# Editing a nanobody against ribosomal protein bL21

The surface this nanobody covers on bL21, a protein of the bacterial large ribosomal subunit, centres on an exposed strand and the loop leading into it. Acidic side chains and a few lysines lie among threonines and small hydrophobic patches.

Target sequence: MYAVVVTGGKQYKVAEGDILFVEKLTADVDSTVELDNVLLVGKDNGETVVGKPMVEGAKVTAKVLAQGKAKKVVVFKYKPKKDYRKKQGHRQPYTKIQIEKINA

Starting nanobody: QVQLQESGGGLVQAGGSLRLSCAASGSTLSIYEMGWYRQAPGKEREFVAAITIDGIRVYRDSVKGRFTISRDNAKNTVYLQMNSLKPEDTAVYYCAALYRTYDDYIQYWGQGTQVTVSS

Co-folded model of the target and the binder:
């Protein structure tokens, strides 16, 4: 069984046990995330439940594994040097989560 | 700039329920990630629950299944429904608003409301 969920304006196709790097969430490690914005559920029997726009009553839970920042790919080079020096070392915040359960 | 005021705290028996409210003024809550934190005497302030702008909810492990965070942007208010309260939940509860920028964030705090759970 899988679900398509939305968090941070992005869609993710997820199954139980999957590890995701999502837009930063306010949380301590070991916190539980409720991903209630479920667009679609694909069941093991091949049936697909499609949301209008969300699947009512569907919920995906996940565990926060880590909070971090990652270095962004590619810096635009047509800007003045002092702008790029100010942005050197910028790292995009993320939250690492592991999908625990898909309740559909 | 946003001002936050908590209410709904009080004394309650173990196993009981309380509903905290956090009313905002000076700005609309729709642009903030909102959260609840708590601080017991002699301890550091700790995360309890948060809700994002798009409605994703996050809970401290010790409160999941007992506490529910919600927001009502039309009323400019955030709630924390607390069920099955335990003495360990005794603390001052703070509402917080977080506005994320490109490289940083701005965090605003309420004044807190006391919750006391007797055994």
């Amino acid at each position: 069984m899988y679900a398509v969920v939305v968090t941070g304006g992005k869609q993710y196709k997820v199954a139980e046990g999957d590890i995701l790097f999502v837009e930063k969430l306010t949380a301590d490690v070991d916190s539980t995330v409720e991903l209630d914005n479920v667009l679609l559920v694909g069941k093991d029997n091949g049936e697909t439940v499609v949301g209008k726009p969300m699947v009512e009553g569907a919920k995906v839970t996940a565990k926060v594994l880590a909070q971090g920042k990652a270095k962004k790919v590619v810096v635009f080079k047509y800007k003045p040097k002092k702008d790029y020096r100010k942005k050197q070392g910028h790292r995009q915040p993320y939250t690492k989560i592991q999908i625990e359960k898909i309740n559909a | 700039q946003v001002q936050l005021q908590e209410s709904g705290g009080g004394l309650v028996q173990a196993g009981g329920s309380l509903r905290l409210s956090c009313a905002a003024s000076g700005s609309t809550l729709s642009i903030y990630e909102m959260g609840w934190y708590r601080q017991a005497p002699g301890k550091e302030r700790e995360f309890v629950a948060a809700i994002t702008i798009d409605g994703i909810r996050v809970y401290r492990d010790s409160v999941k299944g007992r506490f529910t965070i919600s927001r009502d942007n039309a009323k400019n208010t955030v709630y924390l429904q607390m069920n099955s309260l335990k003495p360990e939940d005794t603390a001052v509860y703070y509402c917080a608003a977080l506005y994320r920028t490109y490289d940083d964030y701005i965090q605003y705090w309420g004044q807190g409301t006391q919750v006391t759970v007797s055994s």

The binder's second antigen-binding loop, CDR2, pairs backbone to backbone with target T32 and E34. CDR1, CDR3 and part of the framework meet the target loop from K24 to D28. Numbering is sequential along each chain and follows no antibody scheme.

All structures and outcomes here are computed, and none is confirmed by experiment. Each variant is compared with the reference, the best design up to that point, and its edits are kept only if it improves on it.

1. Binder I56 in CDR2 rests against target L35. Does I56T reduce binding? Yes, predicted binding falls sharply, and the variant cannot be placed reliably on the target. Threonine is smaller and more polar than isoleucine, so it probably covers this hydrophobic spot less well.

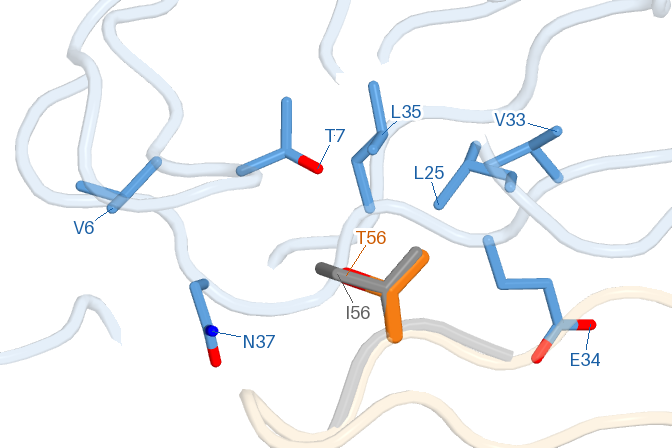
I56T on the reference pose near target L25, V33 and L35, with the old side chain gray, the new one orange and target residues blue. In every panel, a dashed line is a polar contact in that particular model; the text follows the consensus of the predictions, so the two can differ.

2. Binder R100 in CDR3 lies against target K24 and hydrogen-bonds to T26. Can R100W be regarded as beneficial? No, it is predicted to be highly detrimental, with no dependable pose. A rigid, neutral ring may be a poor substitute for a flexible positive side chain on this largely acidic surface.

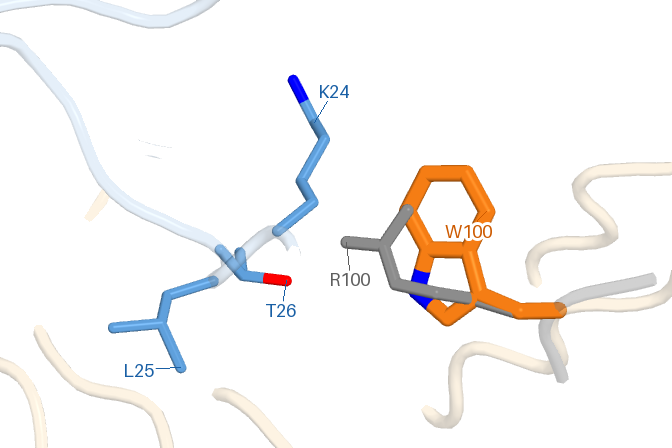
R100W on the reference pose, beside target K24, L25 and T26.

3. Binder E33 in CDR1 hydrogen-bonds to both the backbone and side chain of target T26. Should we worry about E33D? Yes, binding is predicted to worsen, and the pose becomes uncertain. Aspartate keeps the charge but is one carbon shorter, which may put T26 out of easy reach in this particular design.

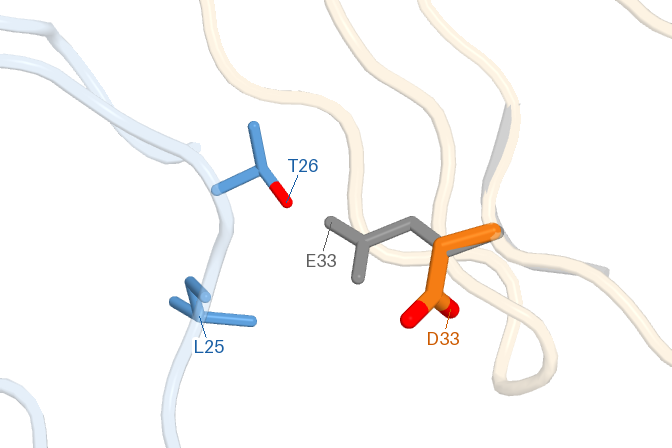
E33D on the reference pose, next to target L25 and T26.

4. Does R100Q, which replaces the binder arginine touching target K24 and T26, weaken binding? Yes, the modelled loss is large, and no clear pose emerges. Glutamine can still form hydrogen bonds, so its failure alongside tryptophan suggests that arginine's charge or length matters.

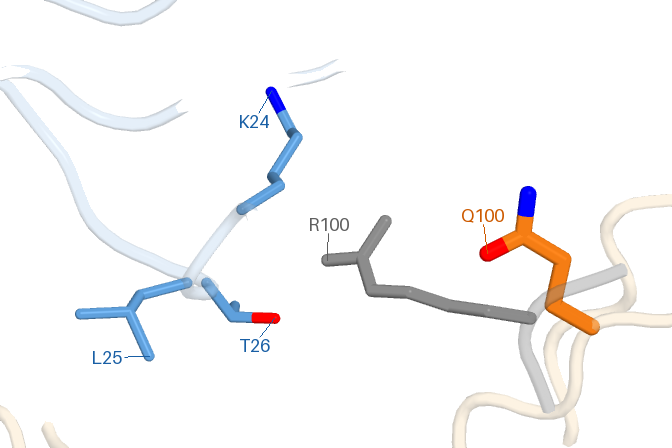
R100Q on the reference pose, with target K24 through T26.

5. Binder Y59 in CDR2 pairs its backbone with target T32 and leans on E34. Is Y59R helpful? No, it harms predicted binding and leaves the placement in doubt. A positive charge might seem a natural partner for E34, but the flat aromatic ring may provide packing that arginine cannot.

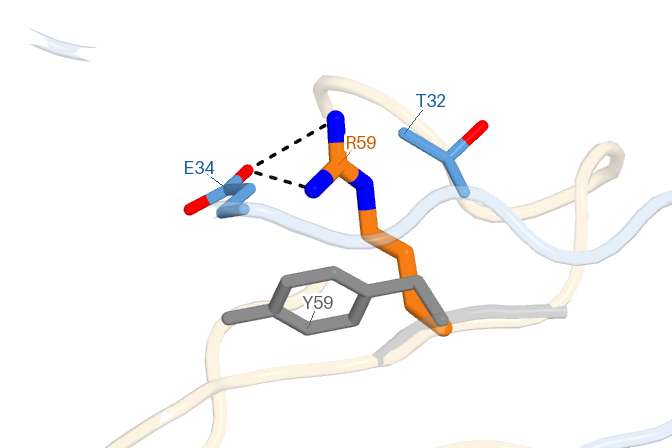
Y59R beside target T32 and E34.

6. I56Q and Y59K together alter the binder residues that meet target L35 and the T32 to E34 stretch, respectively. Is that cause for concern? Yes, binding is expected to be much worse, with no trustworthy pose. Both edits plausibly give up packing along the strand, though their shares of the damage cannot be separated.

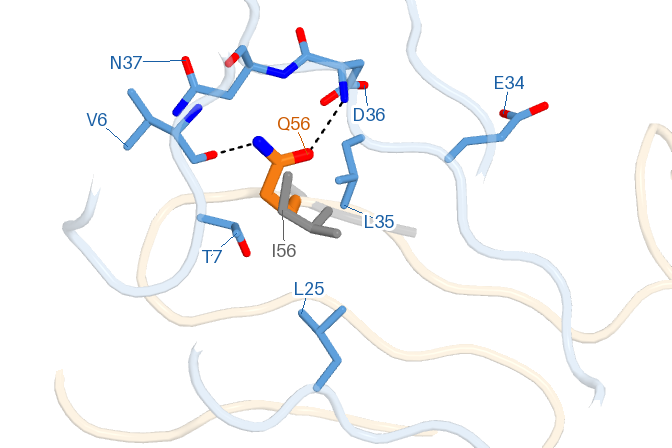
I56Q among target L25, E34, L35 and N37.

7. Binder E33 hydrogen-bonds to target T26, while binder I56 touches target L35. Does combining E33M with I56T reduce binding? Yes, the computed drop is steep, and the pose is unresolved. I56T already does great harm alone, so this variant says little about methionine.

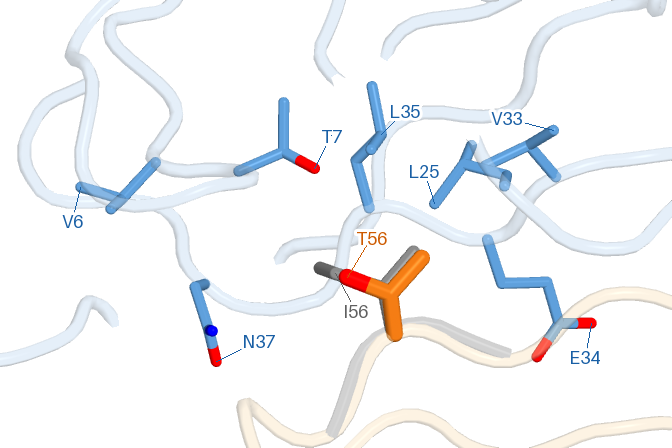
I56T on the reference pose, near target V33, L35 and N37.

8. Can E33T, another edit to the binder glutamate that bonds to target T26, count as an improvement? No, it is strongly detrimental in the prediction, which offers no reliable pose. A short, neutral side chain probably cannot accept hydrogen bonds from T26 as a carboxylate does.

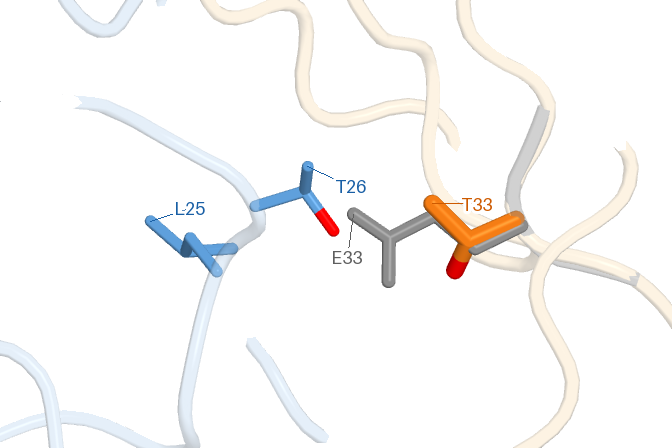
E33T on the reference pose, facing target L25 and T26.

9. Binder V58 in CDR2 nestles among target L25, A27 and V33. Might V58Y wreck binding? Yes, predicted binding is far worse, and the binder has no well-defined placement. The likely problem is size, since a hollow that suits valine may have no room for tyrosine.

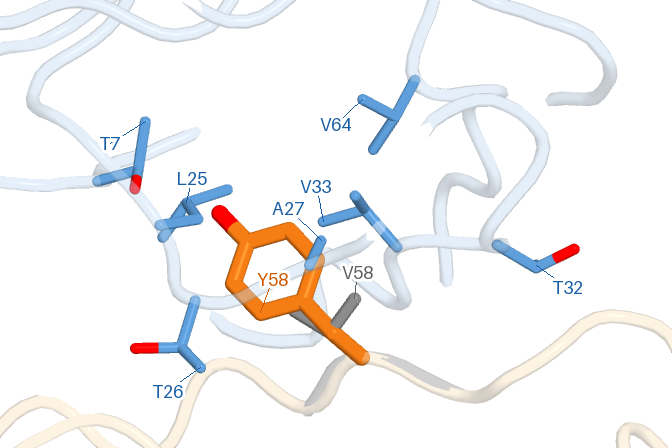
V58Y on the reference pose, among target L25, A27 and V33.

10. Binder T52 in CDR2 only grazes target L25. Does T52N reduce binding? No, it increases predicted binding, and this variant becomes the reference. N52 also just brushes L25, while binder V58 loses its contact with that residue and binder R100 loses its hydrogen bond to target T26. These contacts do not explain the gain.

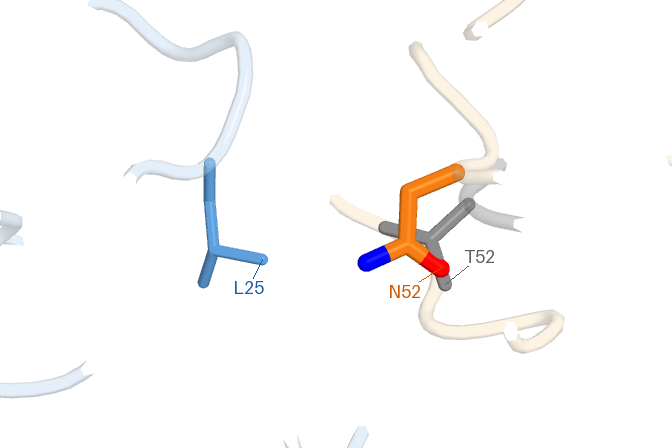
T52N next to target L25.

11. Binder R57 in CDR2 pairs its backbone with target E34 and forms salt bridges to E34 and D36. Is R57N beneficial? No, the modelled effect is severely detrimental, and the pose is uncertain. Asparagine could in principle keep the backbone pairing, so losing a long, positive side chain beside two acids is the likelier cause.

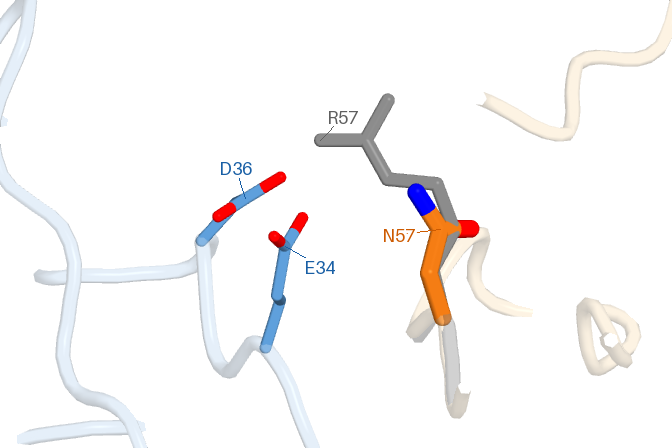
R57N on the reference pose, opposite target E34 and D36.

12. In the binder's CDR1, S30 has no consistent target contact, and E33 at this stage hydrogen-bonds to the side chain of target T26. Should S30I with E33D worry us? No, the pair is predicted to enhance binding, and both edits join the reference. D33 bonds to the backbone and side chain of T26. Binder Y32 gains contact with target E23 and a hydrogen bond to the K24 backbone, and binder Y37 now touches target T26. Since E33D hurts in the starting design, its effect may depend on I30 or N52, and neither new edit can take the credit alone.

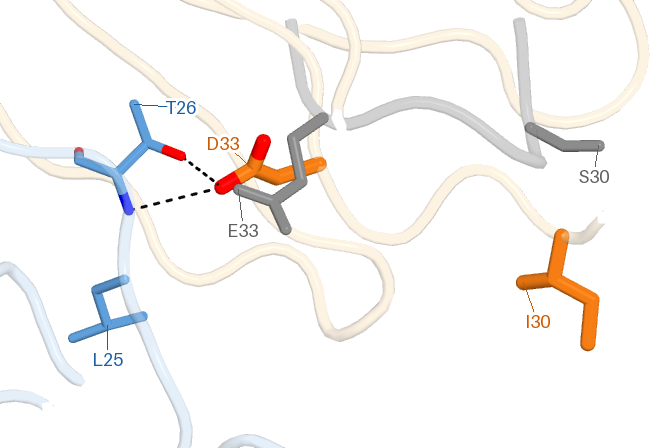
S30I and E33D, shown with target L25 and T26.

13. Binder D33 holds target T26 through hydrogen bonds, and binder R57 bridges target E34 and D36. Do D33L and R57N together weaken binding? Yes, predicted binding drops heavily, with no credible pose. Leucine's side chain cannot make those hydrogen bonds, but R57N is very damaging alone and could account for the result.

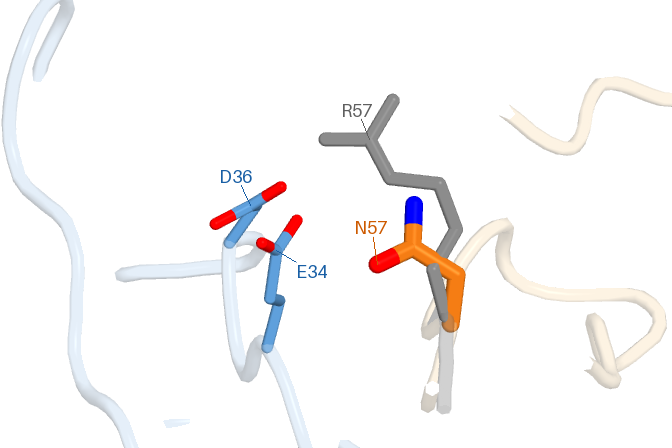
R57N on the reference pose, beside target E34 and D36.

14. Binder Y32 touches target G8 and E23 and bonds to the K24 backbone, while binder R57 pairs with target E34 and D36. Can Y32Q with R57M be considered beneficial? No, the computed result is far worse, and the placement is unreliable. Methionine is long but uncharged, which fits a need for positive charge at 57, although losing the tyrosine ring may also contribute.

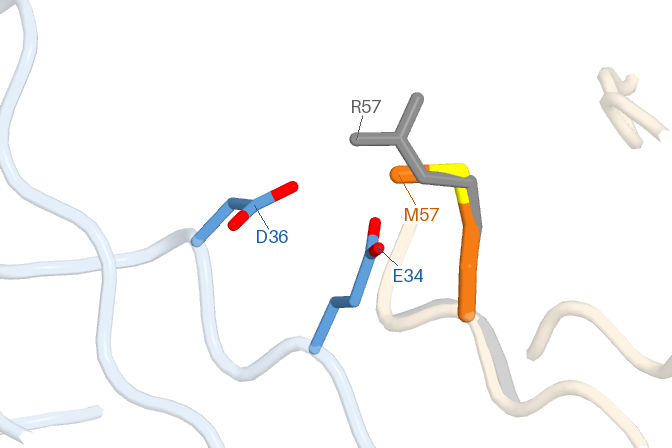
R57M on the reference pose, near target E34 and D36.

15. Binder Y105 in CDR3 hydrogen-bonds to target E23 and sits against K24 and P93. Is there reason to fear Y105V? Yes, binding is expected to worsen. V105 keeps only the P93 contact, and binder Y32 loses its hold on target E23 and K24. Binder D33 gains packing against target T26, as do binder N52 and V58 against target L25, but this apparently cannot make up for tyrosine's reach and hydroxyl.

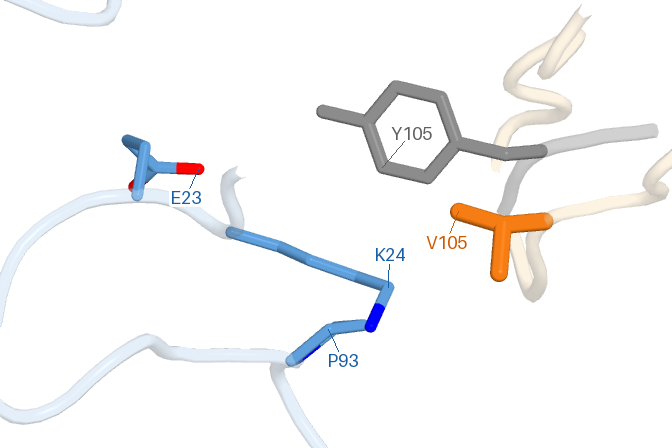
Y105V with target E23, K24 and P93.

16. Binder A50 in CDR2 lies against target T26. Does A50N reduce binding? No, modelled binding increases, and the edit enters the reference. N50 still touches T26, and binder V58 gains contact with target S31. Binder D33 and D54 lose hydrogen bonds to the backbones of target T26 and G9, respectively, and binder Y37 no longer touches T26. The larger side chain may fill the space better, but the contacts give no clear explanation.

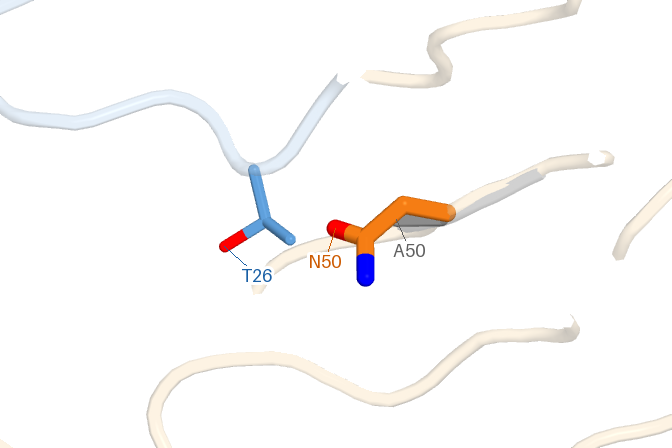
A50N beside target T26.

17. Binder I56 still rests on target L35. Is I56L a helpful edit? No, it is predicted to be very harmful, even though L56 touches target L25 and V33 as well as L35. The added contacts do not account for the loss. Taken with the threonine result, it suggests that this site needs isoleucine's particular shape as well as its hydrophobicity.

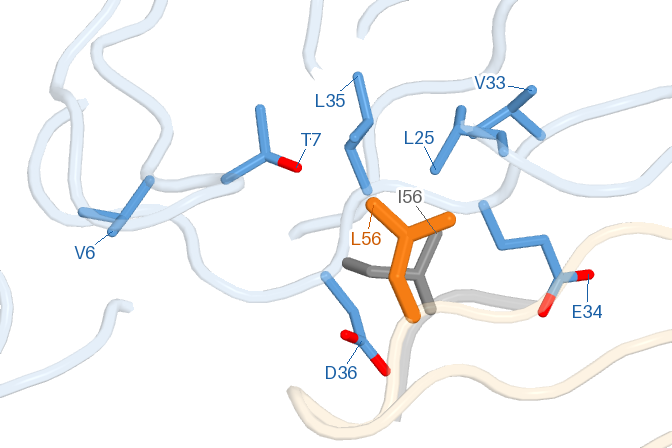
I56L among target L25, V33 and L35.

18. Binder Q107 in CDR3 makes no lasting contact with the target. Should we worry about Q107R? No, predicted binding stays about the same, and the edit is not kept. R107 hydrogen-bonds to target T26 but also comes near the positive K24, so attraction and repulsion may roughly cancel.

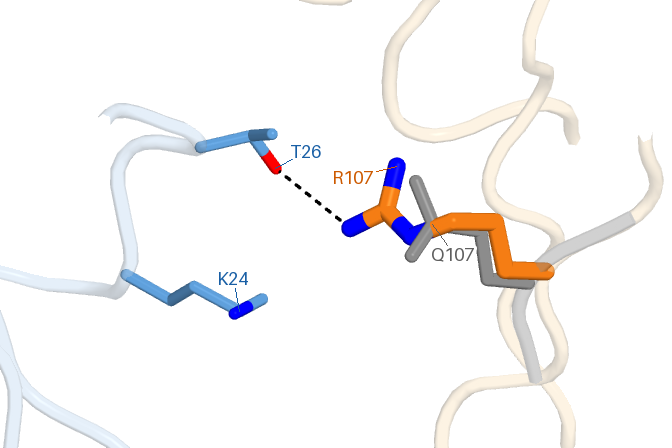
Q107R near target K24 and T26.

The best design is variant 16, which carries S30I, E33D, A50N and T52N. Its predicted binding is far better than that of the starting nanobody, and its interface is modelled with confidence.

Final nanobody: QVQLQESGGGLVQAGGSLRLSCAASGSTLIIYDMGWYRQAPGKEREFVANINIDGIRVYRDSVKGRFTISRDNAKNTVYLQMNSLKPEDTAVYYCAALYRTYDDYIQYWGQGTQVTVSS

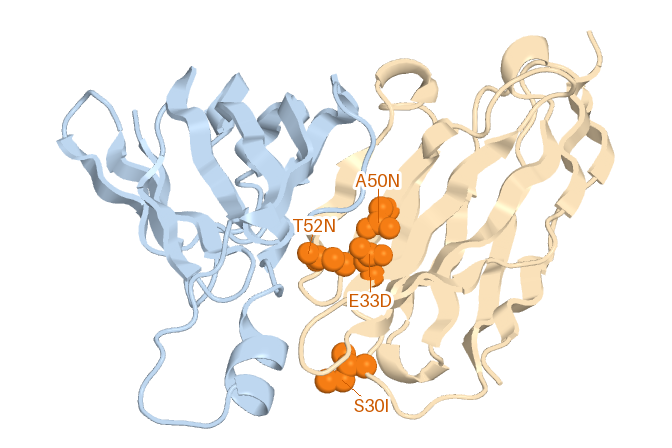
The whole final complex, with the target pale blue, the binder pale orange and the side chains changed by S30I, E33D, A50N and T52N as orange spheres.

Along the target's exposed strand, the predictions favor leaving binder positions 56 to 59 intact. That means isoleucine at 56 against target L35, arginine at 57 beside target E34 and D36, a small hydrophobic valine at 58 against target A27 and V33, and tyrosine at 59 over target E34. The backbones of binder R57 and Y59 pair with the strand.

Around the target loop, the predictions favor an acid at binder position 33 for target T26, with aspartate working in the company of I30 and N52. Asparagine is preferred at binder positions 50 and 52, for reasons that remain unclear. Binder Y32 and Y105 offer rings and hydrogen bonds to target E23 and K24, and binder R100 forms a salt bridge with E23 in the final model.

The edits to avoid are those that neutralize binder positions 33, 57 or 100, add bulk at 58, or remove the rings at 59 and 105. At position 56, even the conservative swap to leucine carries a large predicted cost.